# Recognition of a bacterial single-stranded DNA-binding protein by a minibinder

The target is a bacterial single-stranded DNA-binding protein.

Target sequence: MNELFLSGTILTLVKTPTTGDTSHVVCQLRHSHRNRQQQVMHETYTVHAWNRLAGWAVQTLKPGARVYVKGYLTQKLRGDVVMTEVTAAQFFVQPHAVVDAENQLAS

Starting binder sequence: DDDEDQEAAVAFFLMRLSDYVDEPDLKEKAEKIFKEEAEYLKKRGRNTKKLEKFYDKYPKYYGDEILKYLRKKFGGGIDLEELLKLIERVEKEQ

Predicted complex (target, then binder):
């Protein structure tokens, strides 16, 4: 089984060139958490979306959008380096109440 | 903080349910998902009341509206704020 859920903030979202009827977007998702020392840590993930989900993402998701991502890990060869990235199966825009609570923690 | 955890649990219930919207065993899957999300909250010492209230009302009052909305998953993403507002509106009209 290869399945994951992430929460985070869209940092960037870019539609990429494709052939035929295929649509593709690549976004950078920042996940934040506190470590054992109560320091806020940021981790950035590359997230791919395809076809109808990609079209929806381009129209709906802006930098700063708060989301949950349901997806899976995919490996891509970039030159001689194997990169592990996320492929989104679904995006969920976070409710206002969840976003407001997280903003209060930032103070 | 407790409200955030419970609202996330409702969101996770909805996200997981979206996989089964056309399955004949949807009722059994929904019950399993609910129990797992409730158990997660209990293990963290969190209140389960909001999730339980949502689940008790789900199949009777707004389950069809939720399922209709979730069937759009292949057409795009899901706006949970929009879905929660739909649920609130249906409850208010009861």
């Amino acid at each position: 089984m290869n399945e994951l859920f992430l929460s985070g903030t869209i940092l960037t979202l870019v539609k990429t060139p494709t052939t035929g009827d295929t649509s593709h977007v690549v976004c950078q998702l920042r996940h934040s958490h506190r470590n054992r020392q109560q320091q806020v840590m940021h981790e950035t993930y590359t997230v791919h979306a395809w076809n109808r989900l990609a079209g929806w993402a381009v129209q709906t998701l802006k930098p700063g959008a708060r989301v949950y991502v349901k997806g899976y890990l995919t490996q891509k060869l970039r030159g001689d380096v194997v990169m592990t990235e996320v492929t989104a199966a679904q995006f969920f825009v976070q409710p206002h109440a969840v976003v407001d609570a997280e903003n209060q923690l930032a103070s | 903080d407790d409200d955030e955890d419970q609202e996330a649990a409702v969101a996770f219930f909805l996200m997981r349910l979206s996989d089964y919207v056309d399955e004949p065993d949807l009722k059994e899957k929904a019950e399993k998902i609910f129990k797992e999300e409730a158990e997660y909250l209990k293990k963290r010492g969190r209140n389960t009341k909001k999730l339980e209230k949502f689940y008790d009302k789900y199949p009777k009052y707004y389950g069809d509206e939720i399922l209709k909305y979730l069937r759009k998953k292949f057409g795009g993403g899901i706006d949970l704020e929009e879905l929660l507002k739909l649920i609130e509106r249906v409850e208010k009209e009861q």

No experiment underlies the structures or binding outcomes described here; all are computed predictions.

## The binder's glycine-rich loop and short strand

The predicted effect of K73H+G77Y on binding, judged against the starting design, is a reduction. Binder Lys73, in the third helix, has no steady partner on the target, while Gly77, in the binder's short strand, lightly touches target Leu53, Trp56, Gln90 and Phe91. A tyrosine ring may not fit where glycine sits, but the variant cannot be placed reliably on the target, so crowding is only an inference. The starting design remains the running best.

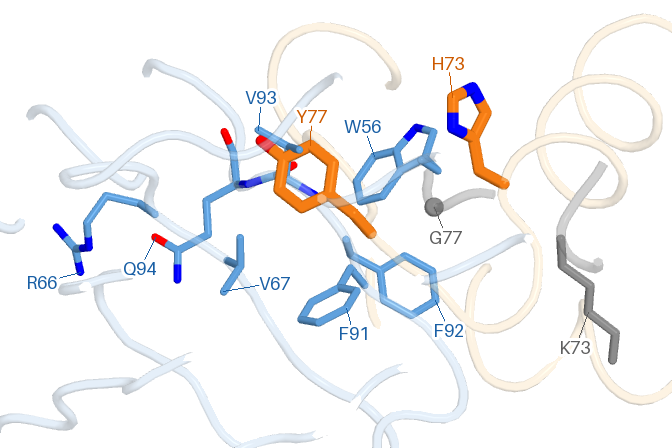
G77Y and K73H are laid onto the earlier design's pose, with old side chains in gray, new ones in orange and target residues, including Trp56, Phe91 and Val93, in blue. Only one of the repeated predictions is pictured each time, with dashes for its possible hydrogen bonds; the text follows the consensus of the predictions, so the two can differ.

For the binder in complex with the target, K73T+F74W+I78W+D79L is modelled as an affinity-reducing change. Binder Ile78 pairs its backbone with target Phe91 and Val93, as neighboring strands do in a sheet, and rests against target Gln90 and Phe92. Beside it, binder Asp79 lies against target Val93. A bulky tryptophan at position 78 could disturb this pairing, although the variant's binding geometry is uncertain and any of the four substitutions may contribute.

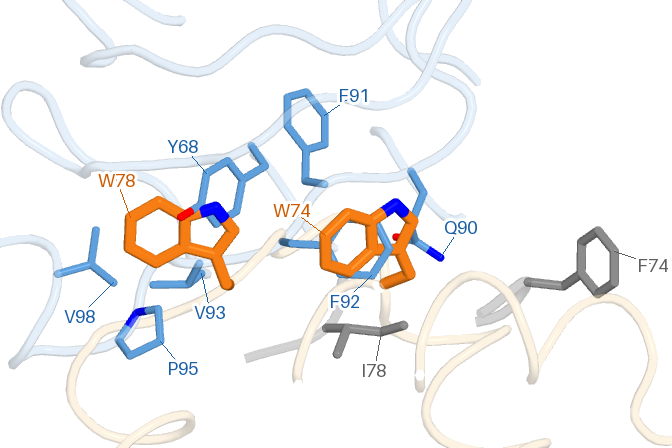
I78W and F74W are overlaid on the earlier pose, with target Gln90, Phe91, Phe92 and Val93 among the residues drawn.

Here G76L+G77M lowers predicted binding. Binder Gly76 makes a backbone hydrogen bond to target Gln90 just before the strand begins. Glycine permits bends and close approaches that are difficult for other residues, and losing that freedom at adjacent positions may be why no dependable arrangement of the complex emerges.

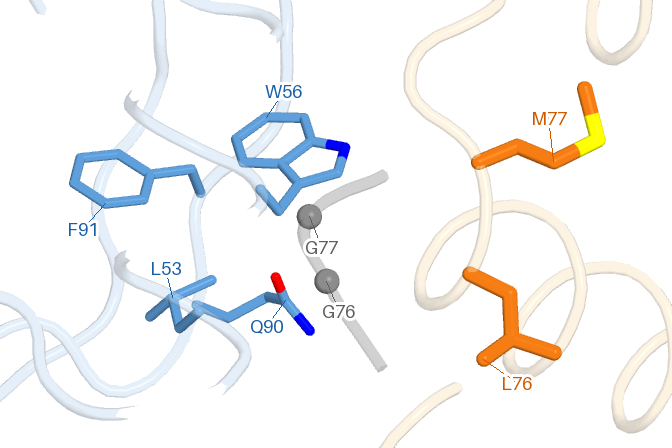
G77M and G76L are superimposed on the earlier pose beside target Leu53, Trp56, Gln90 and Phe91.

The computed effect of D19H+G77W+I78N+L80Y is a reduction in binding. In the running best, binder Asp19 forms a salt bridge with target Lys70, and binder Leu80 nestles among target Tyr68, Phe92, Val93 and Pro95. The variant removes that negative charge, enlarges positions 77 and 80, and makes position 78 polar. Each change is a plausible liability, and without a trustworthy model of the complex they cannot be told apart.

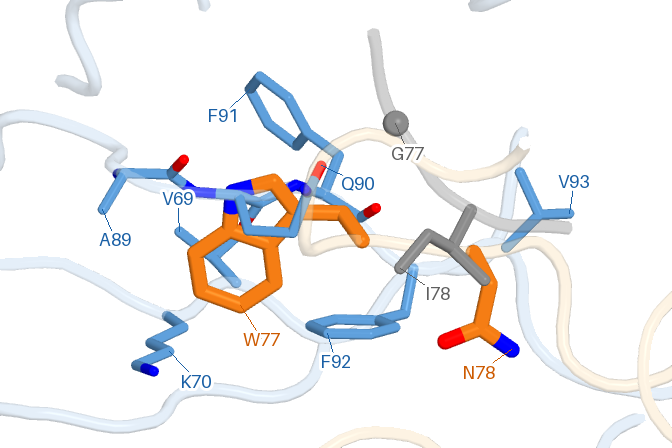
G77W and I78N are laid onto the earlier pose, with target Lys70 and the stretch from Ala89 to Val93.

L67N+F74L is predicted to enhance affinity and becomes the running best. Binder Phe74 only grazes target Arg52, whereas Leu74 makes a backbone hydrogen bond to it. Since a leucine side chain cannot hydrogen-bond, any benefit from it probably comes through the way the loop settles. Binder position 67 has no steady target contact before or after, though an indirect contribution remains possible.

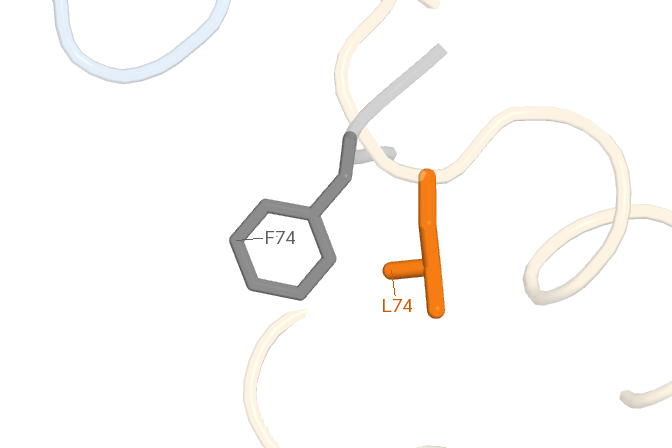
F74L is shown in close-up, with no target residue near enough to be drawn.

## The binder's first helix and the target's strands

Here D5A+M15Q sharply lowers predicted binding. Binder Asp5 has no lasting contact with the target, but Met15, in the same helix, lies against target Tyr68 and Phe92. Methionine's flexible, nonpolar chain suits aromatic rings, whereas glutamine brings an amide that is costly to bury without hydrogen-bond partners. That makes M15Q the likelier cause, although the variant's own contacts cannot be assigned.

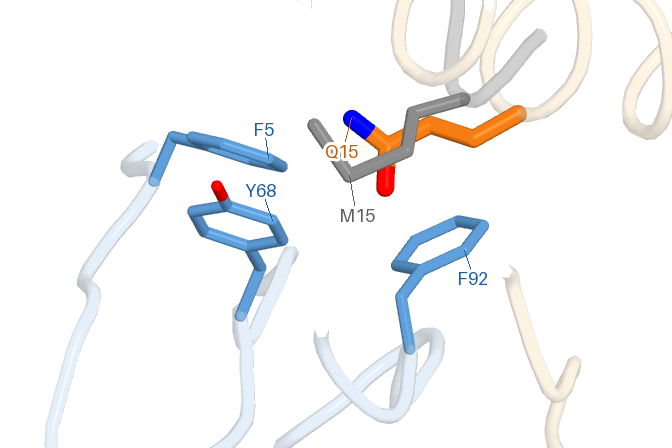
M15Q is shown with target Phe5, Tyr68 and Phe92.

Judged against the running best, the modelled effect of F12R+R46A+G77E+E81Q is a large reduction in binding. Beforehand, binder Phe12 brushes target Tyr68, binder Glu81 leans on target Pro95, and binder Arg46 makes no steady contact. The variant has no well-defined position on the target. Its new charges at positions 12 and 77 would both fall near aromatic target residues, which may compensate poorly for the water those charges must shed.

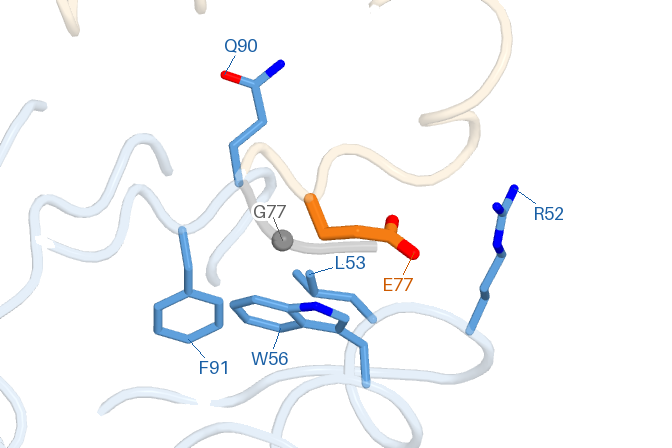
G77E appears with target Arg52, Leu53, Trp56, Gln90 and Phe91.

In the computed complex, S18I+K73N is an affinity-enhancing change, and both substitutions are carried forward. Binder Ser18 skims target Phe92, while Ile18 makes equally light contact with target Lys70 and Gln90. Binder position 73 has no steady partner in either form. The clearer gains lie elsewhere on the first helix, where binder Ala8 now meets target Tyr68, and binder Met15 and Arg16 meet target Phe5. The helix may be seated better, but neither substitution can be credited alone.

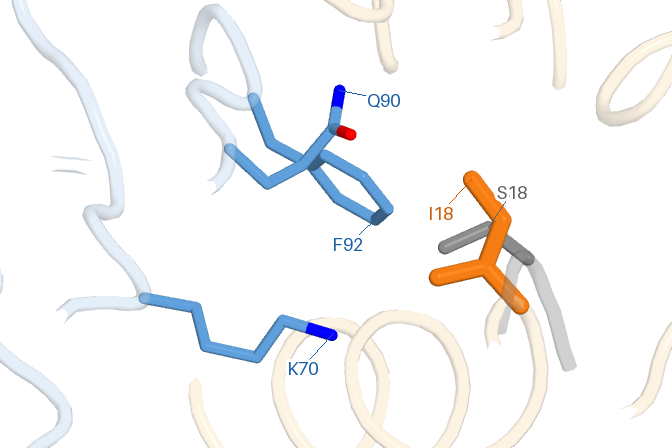
S18I is shown with target Lys70, Gln90 and Phe92.

Here A11I+I18V+E65G+G77S is expected to lower binding greatly. Binder Ala11 sits against target Tyr68, where a branched isoleucine could push the helix away. The variant also trims binder Ile18, adds a side chain at Gly77, and puts a potentially destabilizing glycine in the third helix at a position without steady target contact. No reliable binding mode is found to distinguish these possibilities.

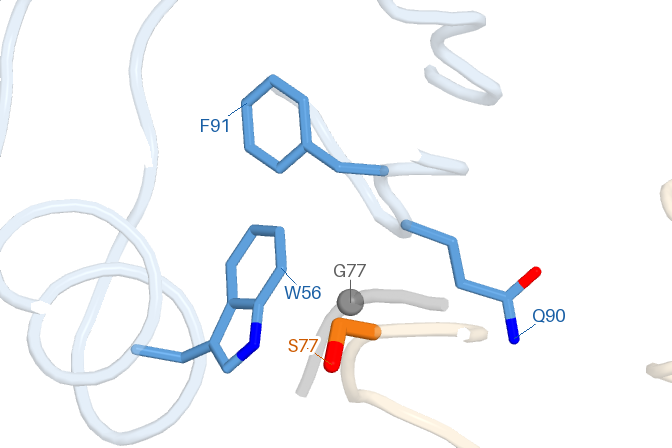
G77S is drawn with target Trp56, Gln90 and Phe91.

The predicted effect of A11S+L14F+D79A+L80A on binding is a large reduction. In the running best, binder Leu14 contacts target Phe92, and binder Asp79 just reaches target Val93. Shortening binder Leu80 removes most of a side chain that meets target Tyr68, Phe92, Val93 and Pro95, while serine at position 11 brings a hydroxyl toward the same tyrosine. A loss of nonpolar contact is a reasonable reading, though the variant's placement is unresolved.

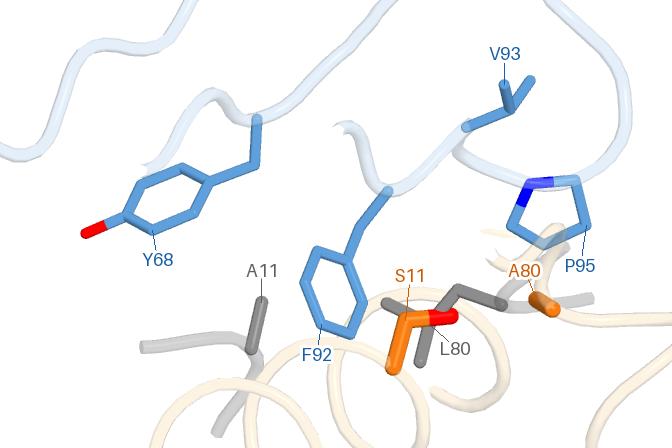
L80A and A11S are shown with target Tyr68, Phe92, Val93 and Pro95.

## The surface around target Phe92, Val93 and Pro95

L14F+F54Y+L74K+D79M is modelled as a strongly affinity-enhancing change and becomes the running best. Binder Met79 rests against target Val93, which aspartate only grazed, giving a nonpolar residue a nonpolar partner. Binder Phe14 keeps the contact with target Phe92, now between two aromatic residues, so L14F is evidently tolerated in this setting. Binder Lys74 makes a backbone hydrogen bond to target Arg52, which Leu74 touched only lightly in the preceding running best. Binder position 54 still has no steady target contact.

Elsewhere, binder Glu7 gains a hydrogen bond and close contact with target Tyr68, and binder Met15 reaches target Phe91. The backbone bond between binder Gly75 and target Leu53 disappears, as do the contacts of binder Leu80 with target Tyr68 and binder Leu84 with target Pro95. The net gain belongs to the four substitutions together.

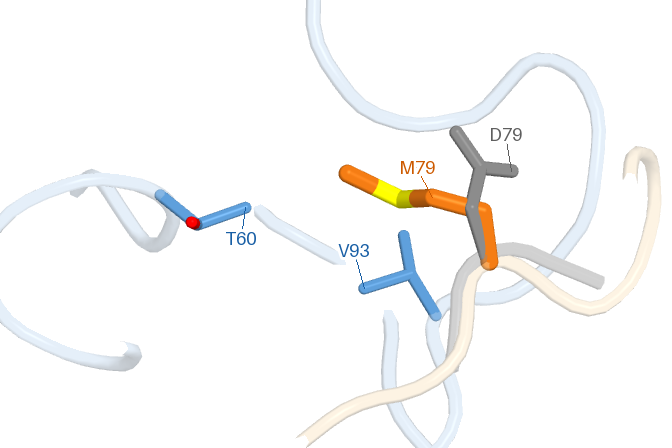
D79M is shown with target Thr60 and Val93.

Here E7A+A8P+F14W+K72R greatly lowers computed binding. Binder Ala7 loses the glutamate's hydrogen bond to target Tyr68 and its contacts with that ring and target Pro95. Binder Pro8, a residue that tends to distort helices, only skims the tyrosine. Binder Trp14 no longer holds target Phe92, and binder Met15 loses target Val69, Gln90 and Phe91. Because binder Arg72 preserves the lysine's backbone bond to target Arg52, the damage appears to lie along the first helix.

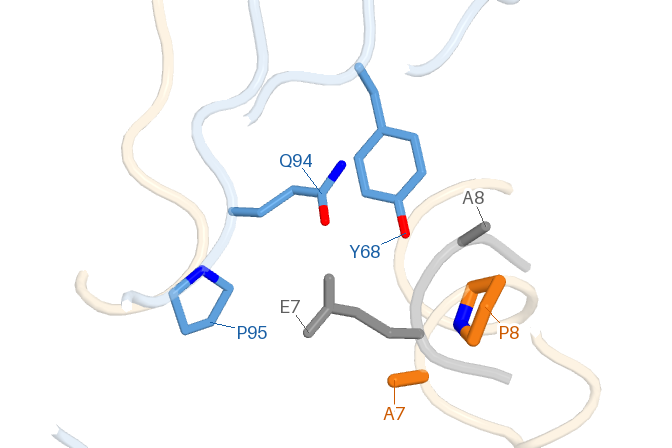
E7A and A8P appear with target Tyr68, Gln94 and Pro95.

Against the running best, the expected effect of M79D+E81D is a large reduction in binding. Returning binder position 79 to aspartate leaves only a glancing contact with target Val93. Binder Glu7 also loses its hold on target Tyr68, and binder Met15 parts from target Val69. There are gains as well: binder Asp81 lies closely against target Pro95 and His96, which Glu81 only brushed, and hydrogen-bonds to the histidine, while binder Leu80 adds contact with target Val93. These evidently do not compensate. The result fits a useful role for binder Met79 without isolating it.

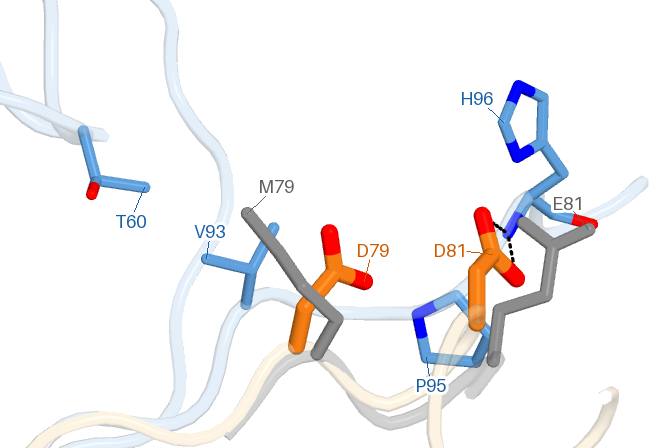
E81D and M79D are drawn with target Thr60, Val93, Pro95 and His96.

For the bound complex, I18N+E81D is predicted to be strongly affinity-reducing. Binder Asn18 keeps a faint contact with target Gln90 but not with target Lys70, and binder Asp81 again settles against target Pro95. Binder Asn73 and Gly75 lose their backbone bonds to target Gln90, and binder Met15 loses target Phe91, although Gly75 regains its bond to target Leu53. E81D is common to this variant and the previous one, so the shorter acid may itself shift the binder unfavorably.

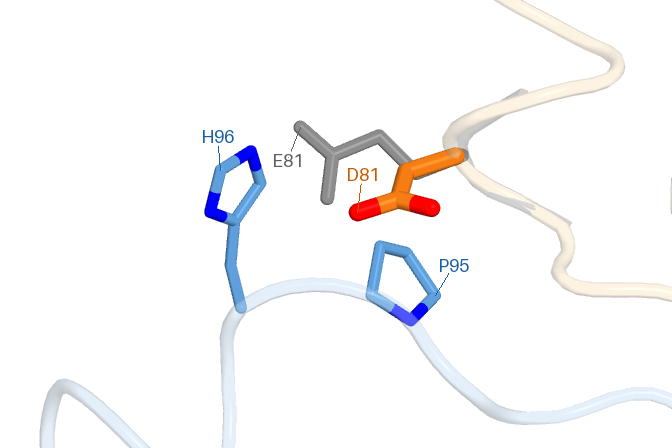
E81D is shown with target Pro95 and His96.

## The contacts with target Gln90 and Tyr68

Here N73R+G77R sharply lowers modelled binding. In the running best, binder Asn73 makes a backbone hydrogen bond to target Gln90, and binder Gly77 still lies lightly against target Leu53, Trp56, Gln90 and Phe91. Long, positively charged side chains could crowd this region or repel target Arg52, but the variant's fit is too uncertain to show either effect.

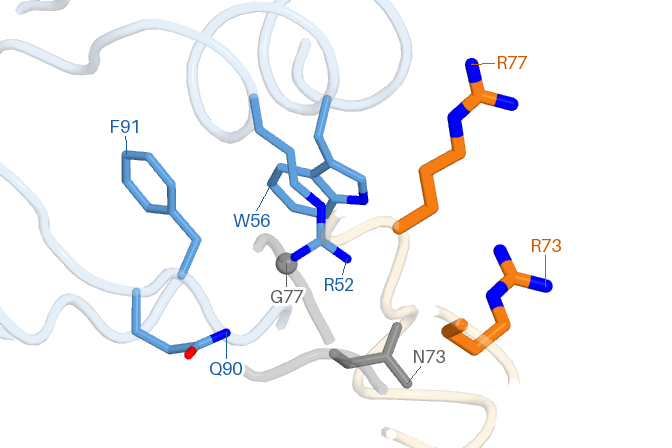
G77R and N73R are overlaid on the earlier pose with target Arg52, Trp56, Gln90 and Phe91.

The computed effect of A8I+R16H+K72R+G76L on binding is a large reduction. All four binder positions engage the target: Ala8 meets target Tyr68, Arg16 meets target Phe5, Lys72 has a backbone bond to target Arg52, and Gly76 has backbone bonds to target Gln90 and Phe91. No convincing complex is obtained after the changes. As with the earlier variant containing G76L, a strained loop is one possibility, and extra bulk at position 8 is another.

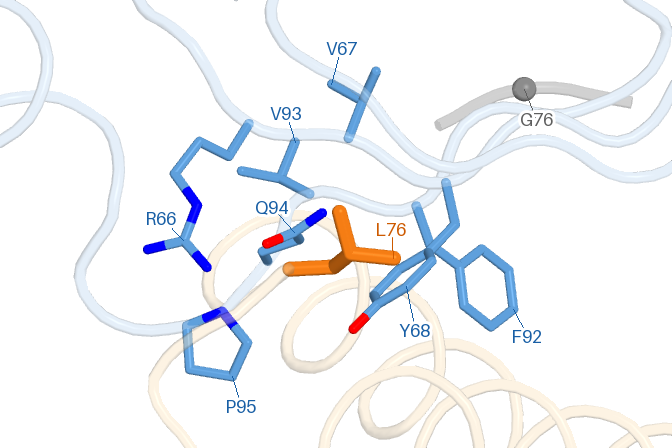
G76L is laid onto the earlier pose, with target Tyr68, Phe92, Val93 and Pro95 among the residues drawn.

A8W+G75V is expected to be a strongly affinity-reducing change. Tryptophan replaces a small binder alanine lying directly against target Tyr68, and valine restricts a loop position whose backbone bonds to target Gln90. Both sites plausibly need small residues, though the variant cannot be positioned well enough to say which matters more.

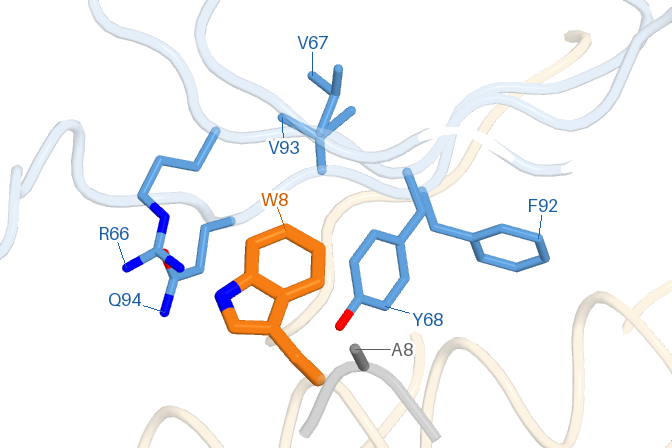
A8W is shown with target residues including Arg66, Tyr68 and Phe92.

Here A8V+M15W+L80V+E81K greatly lowers predicted binding. Binder Met15 fits among target Phe5, Tyr68, Val69, Lys70, Gln90, Phe91 and Phe92, a surface that a rigid tryptophan may be unable to follow. Valine shortens the reach of binder Leu80 toward target Phe92 and Pro95, and at position 8 it adds bulk beside target Tyr68. Binder Lys81 reverses a charge near target His96. The new contacts are undetermined, so the loss cannot be traced to one substitution.

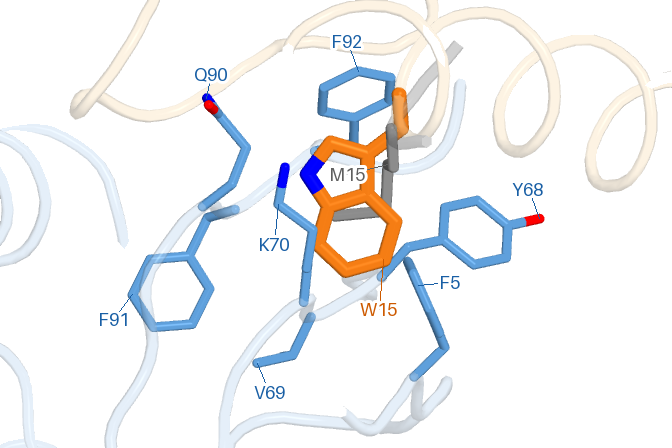
M15W is superimposed on the earlier pose amid target residues including Phe5, Tyr68, Lys70 and Phe92.

## The interface as a whole

The best design overall is the one produced by L14F+F54Y+L74K+D79M. Relative to the start it carries L14F+S18I+F54Y+L67N+K73N+F74K+D79M, and it is predicted to bind far better, with a confidently modelled interface.

Final binder sequence: DDDEDQEAAVAFFFMRLIDYVDEPDLKEKAEKIFKEEAEYLKKRGRNTKKLEKYYDKYPKYYGDEINKYLRKNKGGGIMLEELLKLIERVEKEQ

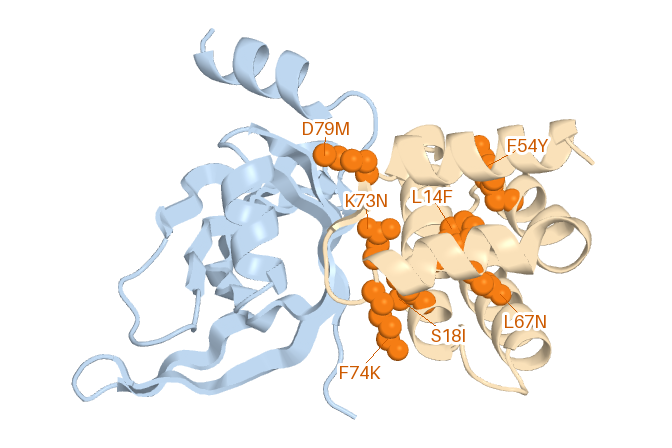
The whole final complex is shown with the target in pale blue, the binder in pale orange and the side chains that differ from the start as orange spheres.

The predictions favor a binder that lays a helix across target Phe5, Tyr68 and Phe92. On that helix, flexible, nonpolar Met15 makes the broadest contact, flanked by aromatic Phe12 and Phe14, with small alanines at positions 8 and 11 against the target's tyrosine. Charged binder residues complete the surface: Glu7 hydrogen-bonds to target Tyr68, Arg16 lies against target Phe5, and Asp19 pairs with target Lys70, despite the like charge of target Glu3 nearby.

They also favor extensive recognition through the backbone. Binder residues 72 to 76 bond to target Arg52, Gln90 and Phe91, and binder Ile78 and Leu80 pair with the target strand running from Phe91 to Val93. The preferred pattern is glycine at binder positions 75 to 77, followed by nonpolar Ile78, Met79 and Leu80 to cover target Phe92, Val93 and Pro95.

Every variant combines substitutions, so rules for single positions remain inferences. With that limit, the predictions argue against adding side chains to the binder's three glycines, enlarging positions 8 or 11, placing tryptophan at 14, 15 or 78, making 15 or 78 polar, returning 79 to aspartate, or shortening Glu7, Leu80 or Glu81.